The nanobody covers a patch on the ribosomal silencing factor RsfS where aromatic side chains from a strand, a helix and the chain's tail lie beside a row of glutamates. Nothing here is measured: the structures are predicted, and each effect comes from a computed assessment of the interface.

Target sequence: MDSKEFKQFVIDKMEDLKARDIVDIDVSEKSTVTDNMLICSGNSKRHVVSIAQNVVYETKQAGHAPLSVEGQQEGEWVLVDLGEIVVHVMQDDTRDFYQLEKLWS

Starting nanobody: EVQLVESGGGVVQPGGSLRLSCAASGSSISTAAMAWYRQAPGKQRELVALITHLGLIVSADSVKGRFTISRVNAKDTVYLQMNSLRPEDTALYYCYMKIRIGGEIYEYWGQGTLVTVSS

In silico complex, binder last:
């Protein structure tokens, strides 16, 4: 699976669990390891965790096991590091507060 | 008035370590996002590491495994432990605080502490 196919695969798995407002940010100029940051919203802590866990499960099954997963206990913001892609699943209030896009620009 | 005061910068040899501190006054940091940014001469200010009020950490790839951000809310203090320092880590390091008070979002910056990595 090439990088474009893998990115779309991850996006599809986020959409399968009804992740909202998916944003794809190209960070390849700022990182030698990660090419894209995918950010999405969930409706609740449980929904955020479910989206993140689906990404974890499906990427493992596809042979691209995550390097790390952080934030599952709290469920306000779950980070799934896939190496070339980092996925951020957040509740709306947390997403609005942190504004990840601006942190890296 | 909220103030952030950094300390711990200095001159160190490549491979060395430094620990930066940021003391906040005028507000508790317990509900705030805290971060370290750095700016090298001629470059844009960049995020080094951020720690959420719940302890989730986000770090720049260039410092992963070498730098660790931490917070001690009881002291209103944030730290950056910098290990395996390289010449490219030379920069002015700024403490940053983002906090919601009464529904409004406020951002505060420290004055910066200089870190120089050279032999």
């Amino acid at each position: 699976m090439d990088s474009k196919e893998f990115k779309q695969f991850v996006i599809d798995k986020m959409e399968d669990l009804k992740a909202r407002d998916i944003v794809d940010i190209d960070v390849s100029e700022k990182s030698t390891v990660t090419d894209n940051m995918l950010i999405c919203s969930g409706n609740s802590k449980r929904h955020v965790v479910s989206i993140a866990q689906n990404v974890v499960y499906e990427t493992k099954q596809a042979g691209h096991a995550p390097l790390s997963v952080e934030g599952q206990q709290e469920g306000e913001w779950v980070l799934v590091d896939l190496g070339e892609i980092v996925v951020h699943v957040m509740q709306d209030d947390t997403r609005d507060f942190y504004q990840l896009e601006k942190l890296w620009s | 008035e909220v103030q952030l005061v950094e300390s711990g910068g200095g001159v160190v040899q490549p491979g060395g370590s430094l620990r930066l501190s940021c003391a906040a006054s005028g507000s508790s940091i317990s509900t705030a996002a805290m971060a370290w940014y750095r700016q090298a001469p001629g470059k844009q200010r960049e995020l080094v590491a951020l720690i959420t009020h719940l302890g989730l950490i986000v770090s720049a790839d260039s410092v992963k495994g070498r730098f660790t951000i931490s917070r001690v809310n009881a002291k209103d203090t944030v730290y950056l432990q910098m290990n395996s320092l390289r010449p490219e880590d030379t920069a002015l390091y700024y403490c940053y605080m983002k906090i919601r008070i009464g529904g409004e979002i406020y951002e505060y910056w420290g004055q910066g502490t200089l870190v120089t990595v050279s032999s």

Numbering runs sequentially along each chain, not by an antibody scheme. Every swap is in the binder, and each round is compared with the current lead, initially the starting design.

Problem: Binder A33 in CDR1 packs against target F97 and Y98, H53 in CDR2 hydrogen-bonds to Y98, and R100 in CDR3 rests on F97. What does A33->V/H53->Y/R100->I do?

Solution: The modelled interaction gets much weaker, and no reliable pose emerges. Valine may crowd the aromatic pair, but the three swaps cannot be separated.

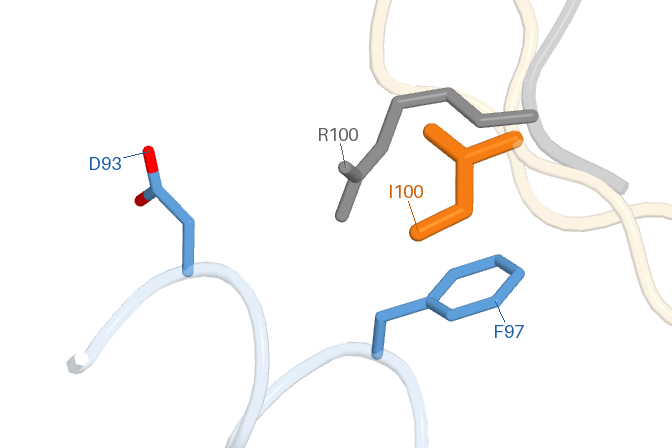
R100->I, overlaid on the earlier pose near D93 and F97, with the old side chain gray, the new one orange and target residues blue. Throughout, dashed lines are the polar contacts of just the one model drawn; a bond that most other predictions lack is treated as absent in the text.

Problem: L56 in CDR2 lies against target E70 and W77. How does L56->I fare?

Solution: It is predicted to impair binding severely, leaving the pose uncertain. The two residues are isomers, so shape probably matters here beyond hydrophobicity.

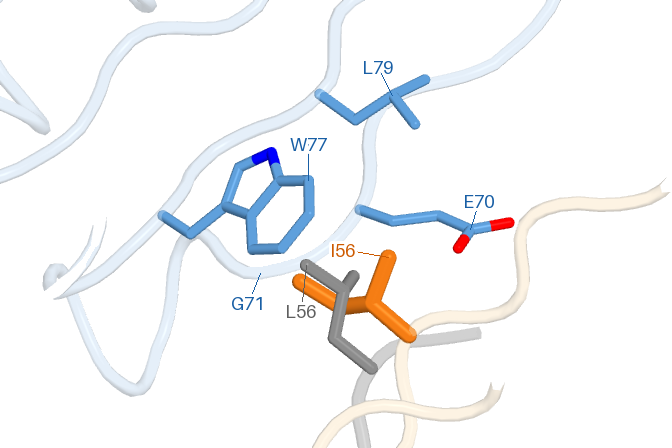
L56->I near target E70, G71, W77 and L79.

Problem: L54 in CDR2 contacts target E74 and E76, while I99 in CDR3 grazes F97. What follows from L54->K/I99->N?

Solution: The predicted effect is positive, and this becomes the current lead. K54 packs against E74, N99 still grazes F97, and binder H53 loses its hydrogen bond to Y98. A polar residue may suit the acidic loop better than leucine, though neither swap is isolated.

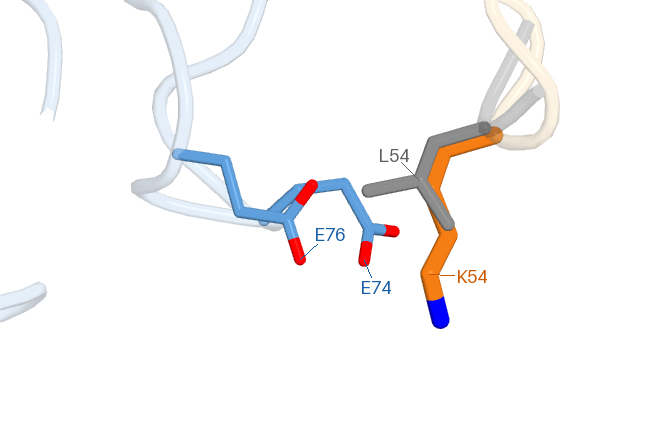
L54->K beside target E74 and E76.

Problem: H53 now only brushes target E76 and Y98. What about H53->D?

Solution: The swap is expected to help and is carried forward. D53 sits near the like-charged E76, which would normally be unfavorable, so the contacts do not explain the gain.

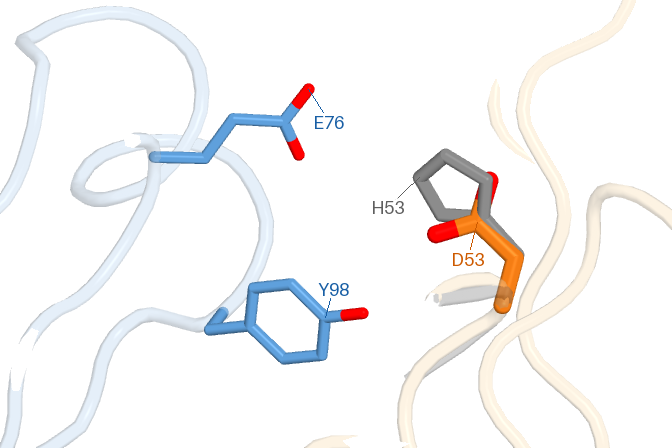
H53->D near target E76 and Y98.

Problem: L56 still leans on target E70 and W77. What is the effect of L56->V?

Solution: It is predicted to be strongly deleterious. V56 makes only glancing contact with target G71 and W77, suggesting that the shorter side chain cannot reach far enough in this setting.

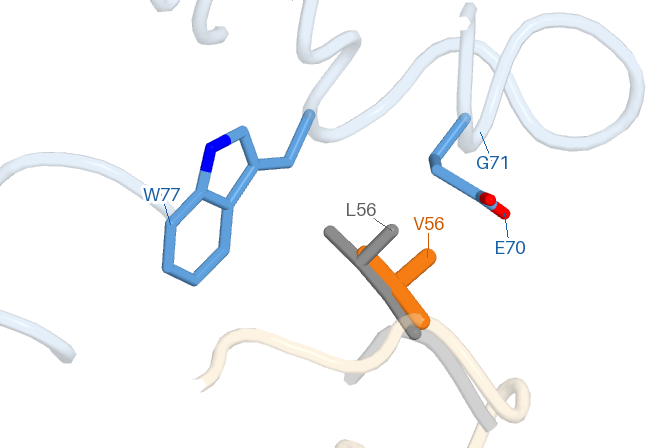
L56->V near target E70, G71 and W77.

Problem: T52 in CDR2 packs against target W77 and Y98. What happens with T52->S?

Solution: The modelled interaction gets stronger, giving a new lead. S52 keeps both contacts, and binder L50 gains one with W77. Removing a methyl group may let the loop settle closer to the tryptophan.

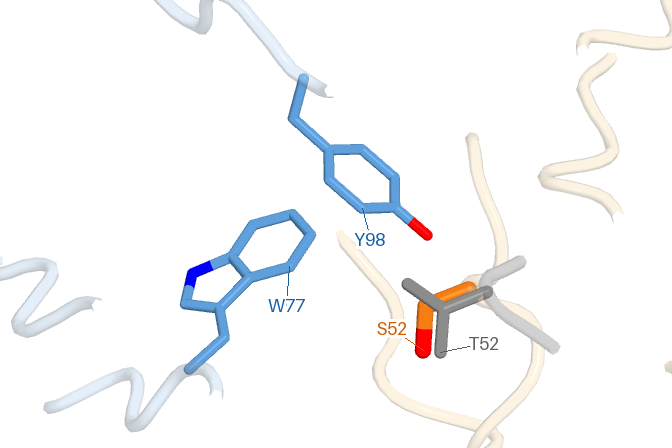
T52->S with target W77 and Y98.

Problem: A33 touches target F97 and Y98, and K54 packs against E74 and now forms a salt bridge with E76. How does A33->V/K54->N fare?

Solution: The predicted effect is strongly negative, with no dependable pose. Valine at 33 recurs from the first round, which suggests crowding, although K54->N could also contribute.

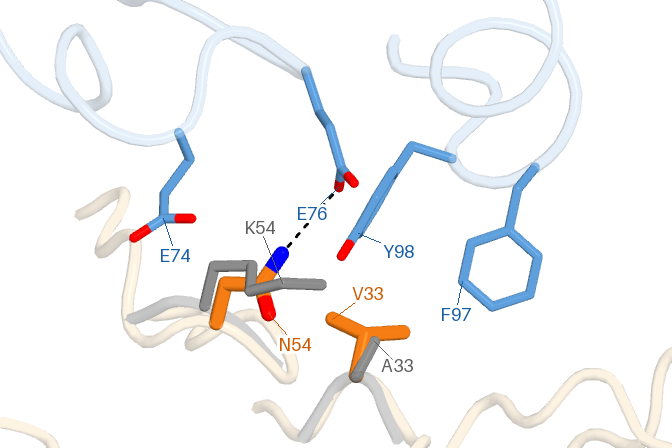
A33->V/K54->N with target E74, E76, F97 and Y98.

Problem: D53 sits near target E76, and I105 in CDR3 rests on F97. What does D53->Y/I105->M bring?

Solution: The pair is expected to hurt considerably. Y53 hydrogen-bonds to E76 and M105 keeps the F97 contact, but binder L47 loses target W104 and binder L50 loses target L103. The nanobody may shift, trading hydrophobic packing for one polar bond.

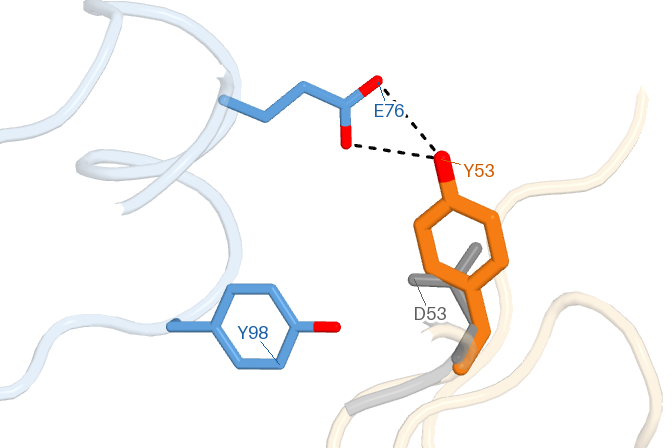
D53->Y near target E76 and Y98.

Problem: With S52 in place, L56 contacts target E70, W77 and L79. What does L56->V do in this context?

Solution: This time it is predicted to be neutral, and the lead stays. V56 packs against W77 and L79, while the backbone of binder I57 gains a hydrogen bond to E70. The leads in the two valine rounds differ only at 52, so serine probably lets the shorter residue reach the target.

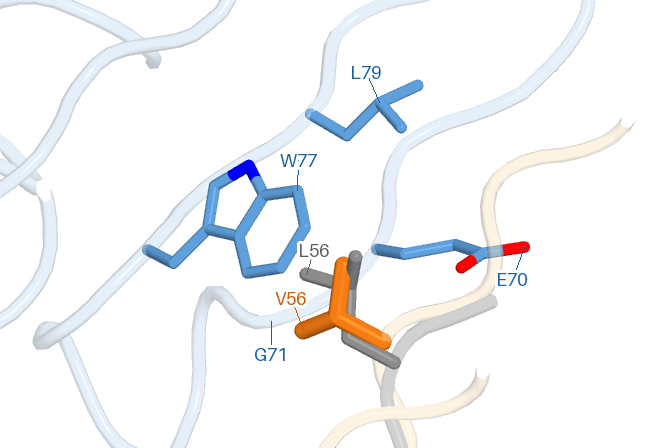
L56->V near target E70, G71, W77 and L79.

Problem: K54 contacts target E74 and pairs with E76. What comes of K54->T?

Solution: The modelled interaction is essentially unchanged, and the swap is not kept. T54 retains the E74 contact without the salt bridge, implying that the charge pair adds little.

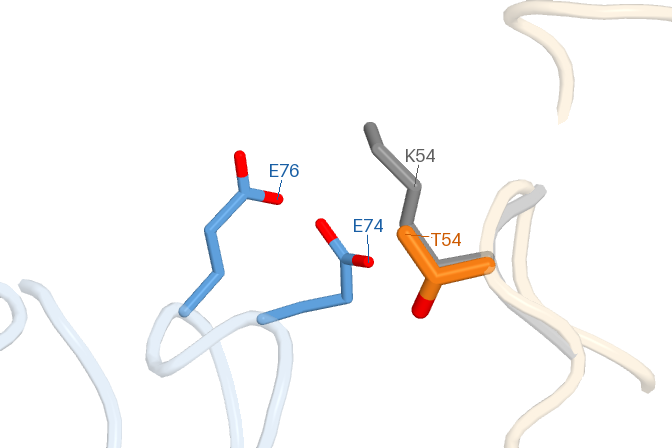
K54->T beside target E74 and E76.

Problem: L56 lies against target E70, W77 and L79, and I105 against F97. What about L56->W/I105->L?

Solution: Binding is predicted to be greatly impaired, and the pose is unresolved. Tryptophan may be too bulky for the strand surface, though the CDR3 swap cannot be excluded.

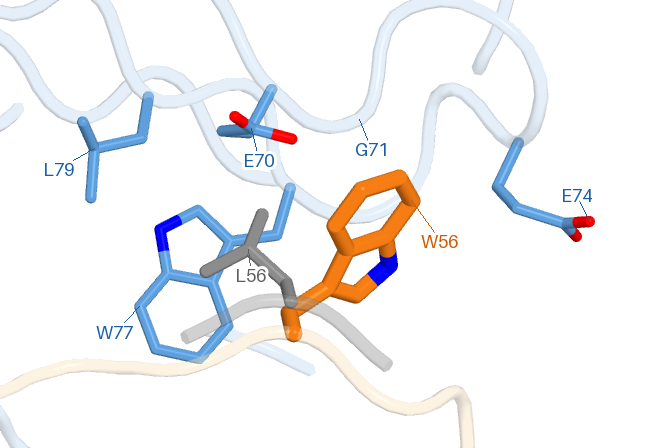
L56->W near target E70, G71, E74, W77 and L79.

Problem: K54 meets target E74 and E76, L56 meets E70, W77 and L79, and I57 in CDR2 skims L79. How does K54->T/L56->V/I57->T fare?

Solution: The combination is predicted to be beneficial and becomes the current lead. T54 packs against E74, V56 against W77 and L79, and T57 hydrogen-bonds to E70 through both backbone and side chain. The first two swaps were individually neutral, so the new hydroxyl is a plausible contributor, but I57->T is never tested alone.

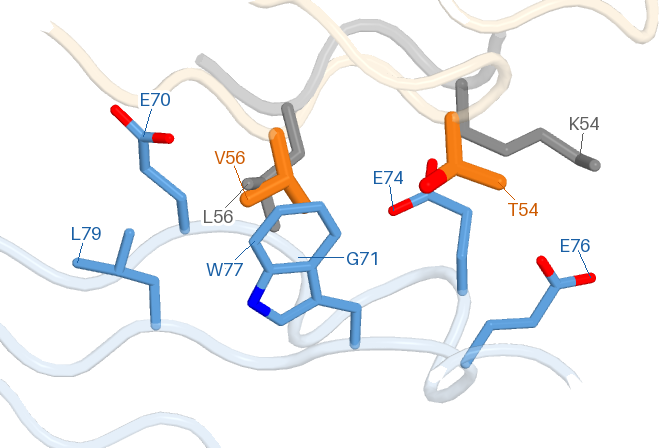
K54->T/L56->V with target E70, G71, E74, E76, W77 and L79.

Problem: L50 in CDR2 touches target W77, Y98 and L103, and V56 touches W77 and L79. K98 in CDR3 rests on F97 and hydrogen-bonds to its backbone. What does L50->G/V56->R/K98->I do?

Solution: The modelled interaction gets far weaker, without a credible pose. Glycine removes a central hydrophobic side chain, arginine brings charge to a nonpolar spot, and isoleucine lacks lysine's amine. Any of these could be responsible.

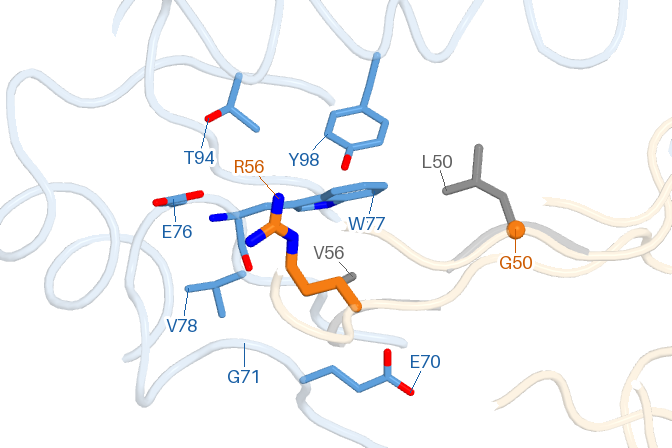
L50->G/V56->R, overlaid on the earlier pose near target E70, E76, W77 and Y98.

Problem: T54 lies against target E74, and V56 against W77 and L79. What follows from T54->N/V56->Y?

Solution: The swaps are expected to hurt badly, and the binder cannot be placed reliably. A large ring at 56 may not fit, but asparagine at 54 also appeared in an earlier unfavorable pair, so the cause stays open.

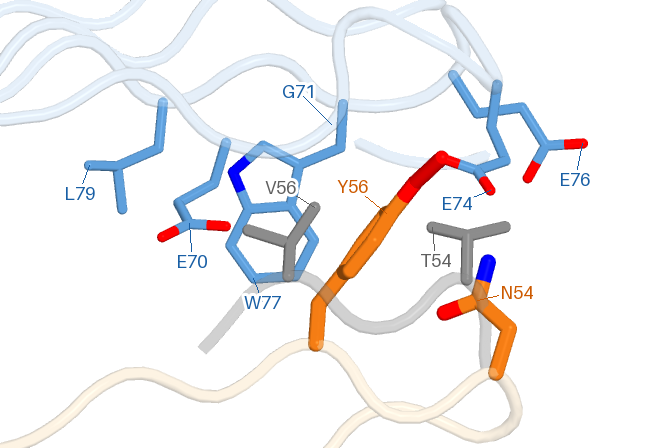
T54->N/V56->Y near target E70, E74, E76, W77 and L79.

Problem: V58 in CDR2 contacts target W77 and W104, while K98 holds F97. What is the effect of V58->S/K98->M?

Solution: The pair is predicted to be highly deleterious, with no trustworthy pose. Serine offers the tryptophans little nonpolar surface, and methionine cannot donate lysine's hydrogen bond. Either loss may matter.

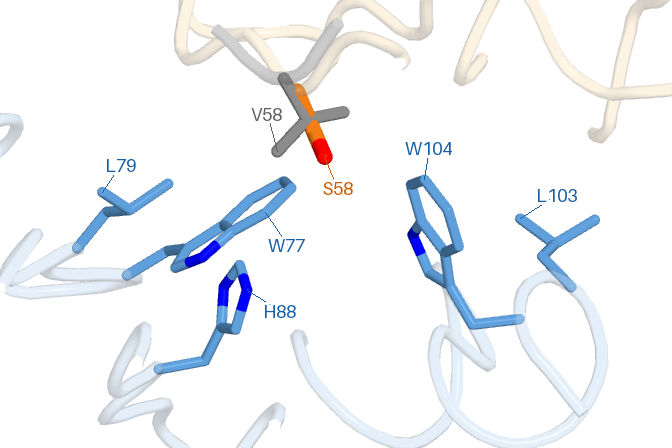
V58->S near target W77, L79, H88, L103 and W104.

Problem: S59 in CDR2 just reaches target W104. What about S59->A?

Solution: The predicted effect is negligible, and serine stays. A59 is equally peripheral, so the hydroxyl seems to contribute little.

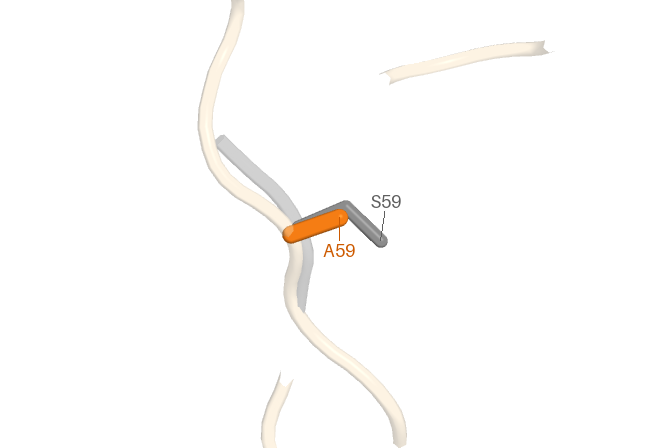
S59->A, with no target residue near enough to be drawn.

Problem: A33 sits against target F97 and Y98. What does A33->Q do?

Solution: It is predicted to impair binding substantially. Q33 still touches both rings, so the contacts alone give no explanation. A larger, polar side chain may fit poorly there, consistent with the crowding suspected for valine.

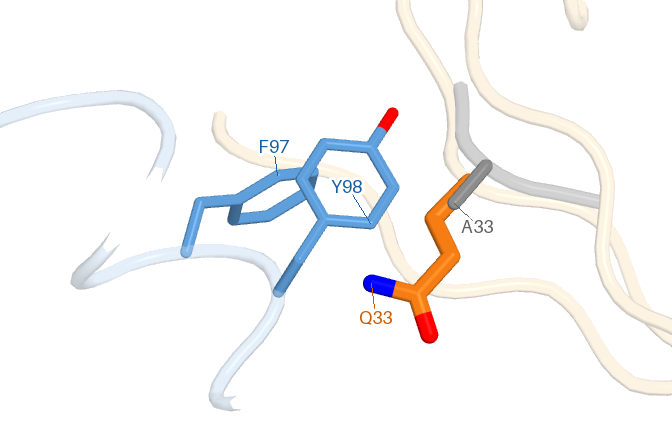
A33->Q against target F97 and Y98.

The best design is the lead from round twelve, carrying T52->S/H53->D/L54->T/L56->V/I57->T/I99->N relative to the start. Its modelled interaction is much stronger than the starting design's, and its interface is confidently predicted.

Final nanobody: EVQLVESGGGVVQPGGSLRLSCAASGSSISTAAMAWYRQAPGKQRELVALISDTGVTVSADSVKGRFTISRVNAKDTVYLQMNSLRPEDTALYYCYMKNRIGGEIYEYWGQGTLVTVSS

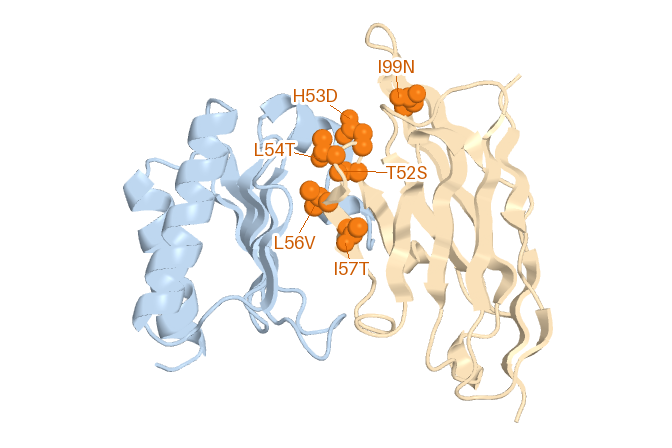
The final complex, with the target pale blue, the binder pale orange and side chains that differ from the start as orange spheres.

The predictions favor compact side chains against this target's aromatic surface. Binder A33 fits against target F97 and Y98, and the small S52 against W77 and Y98. Nonpolar binder residues L47, L50, V56 and V58 together cover target W77, L79, Y98, L103 and W104. In CDR3, K98, R100 and I105 surround target F97, with K98 and R100 also hydrogen-bonding to the backbones of F97 and D93, respectively.

Around the edge, the models favor polar groups without requiring opposite charges. Binder T57 hydrogen-bonds to target E70, threonine or lysine serves at 54 beside E74, and framework D61 bonds to target S31 and T32. Aspartate is preferred to histidine at 53, for unclear reasons.

The predictions argue against enlarging binder position 33, and against isoleucine at 56, at least alongside T52. Valine at 56 is tolerated only in designs with S52. Bulky residues at 56, tyrosine at 53, and replacements of L50, V58 or K98 also look risky, though they are tested only in combination with other swaps.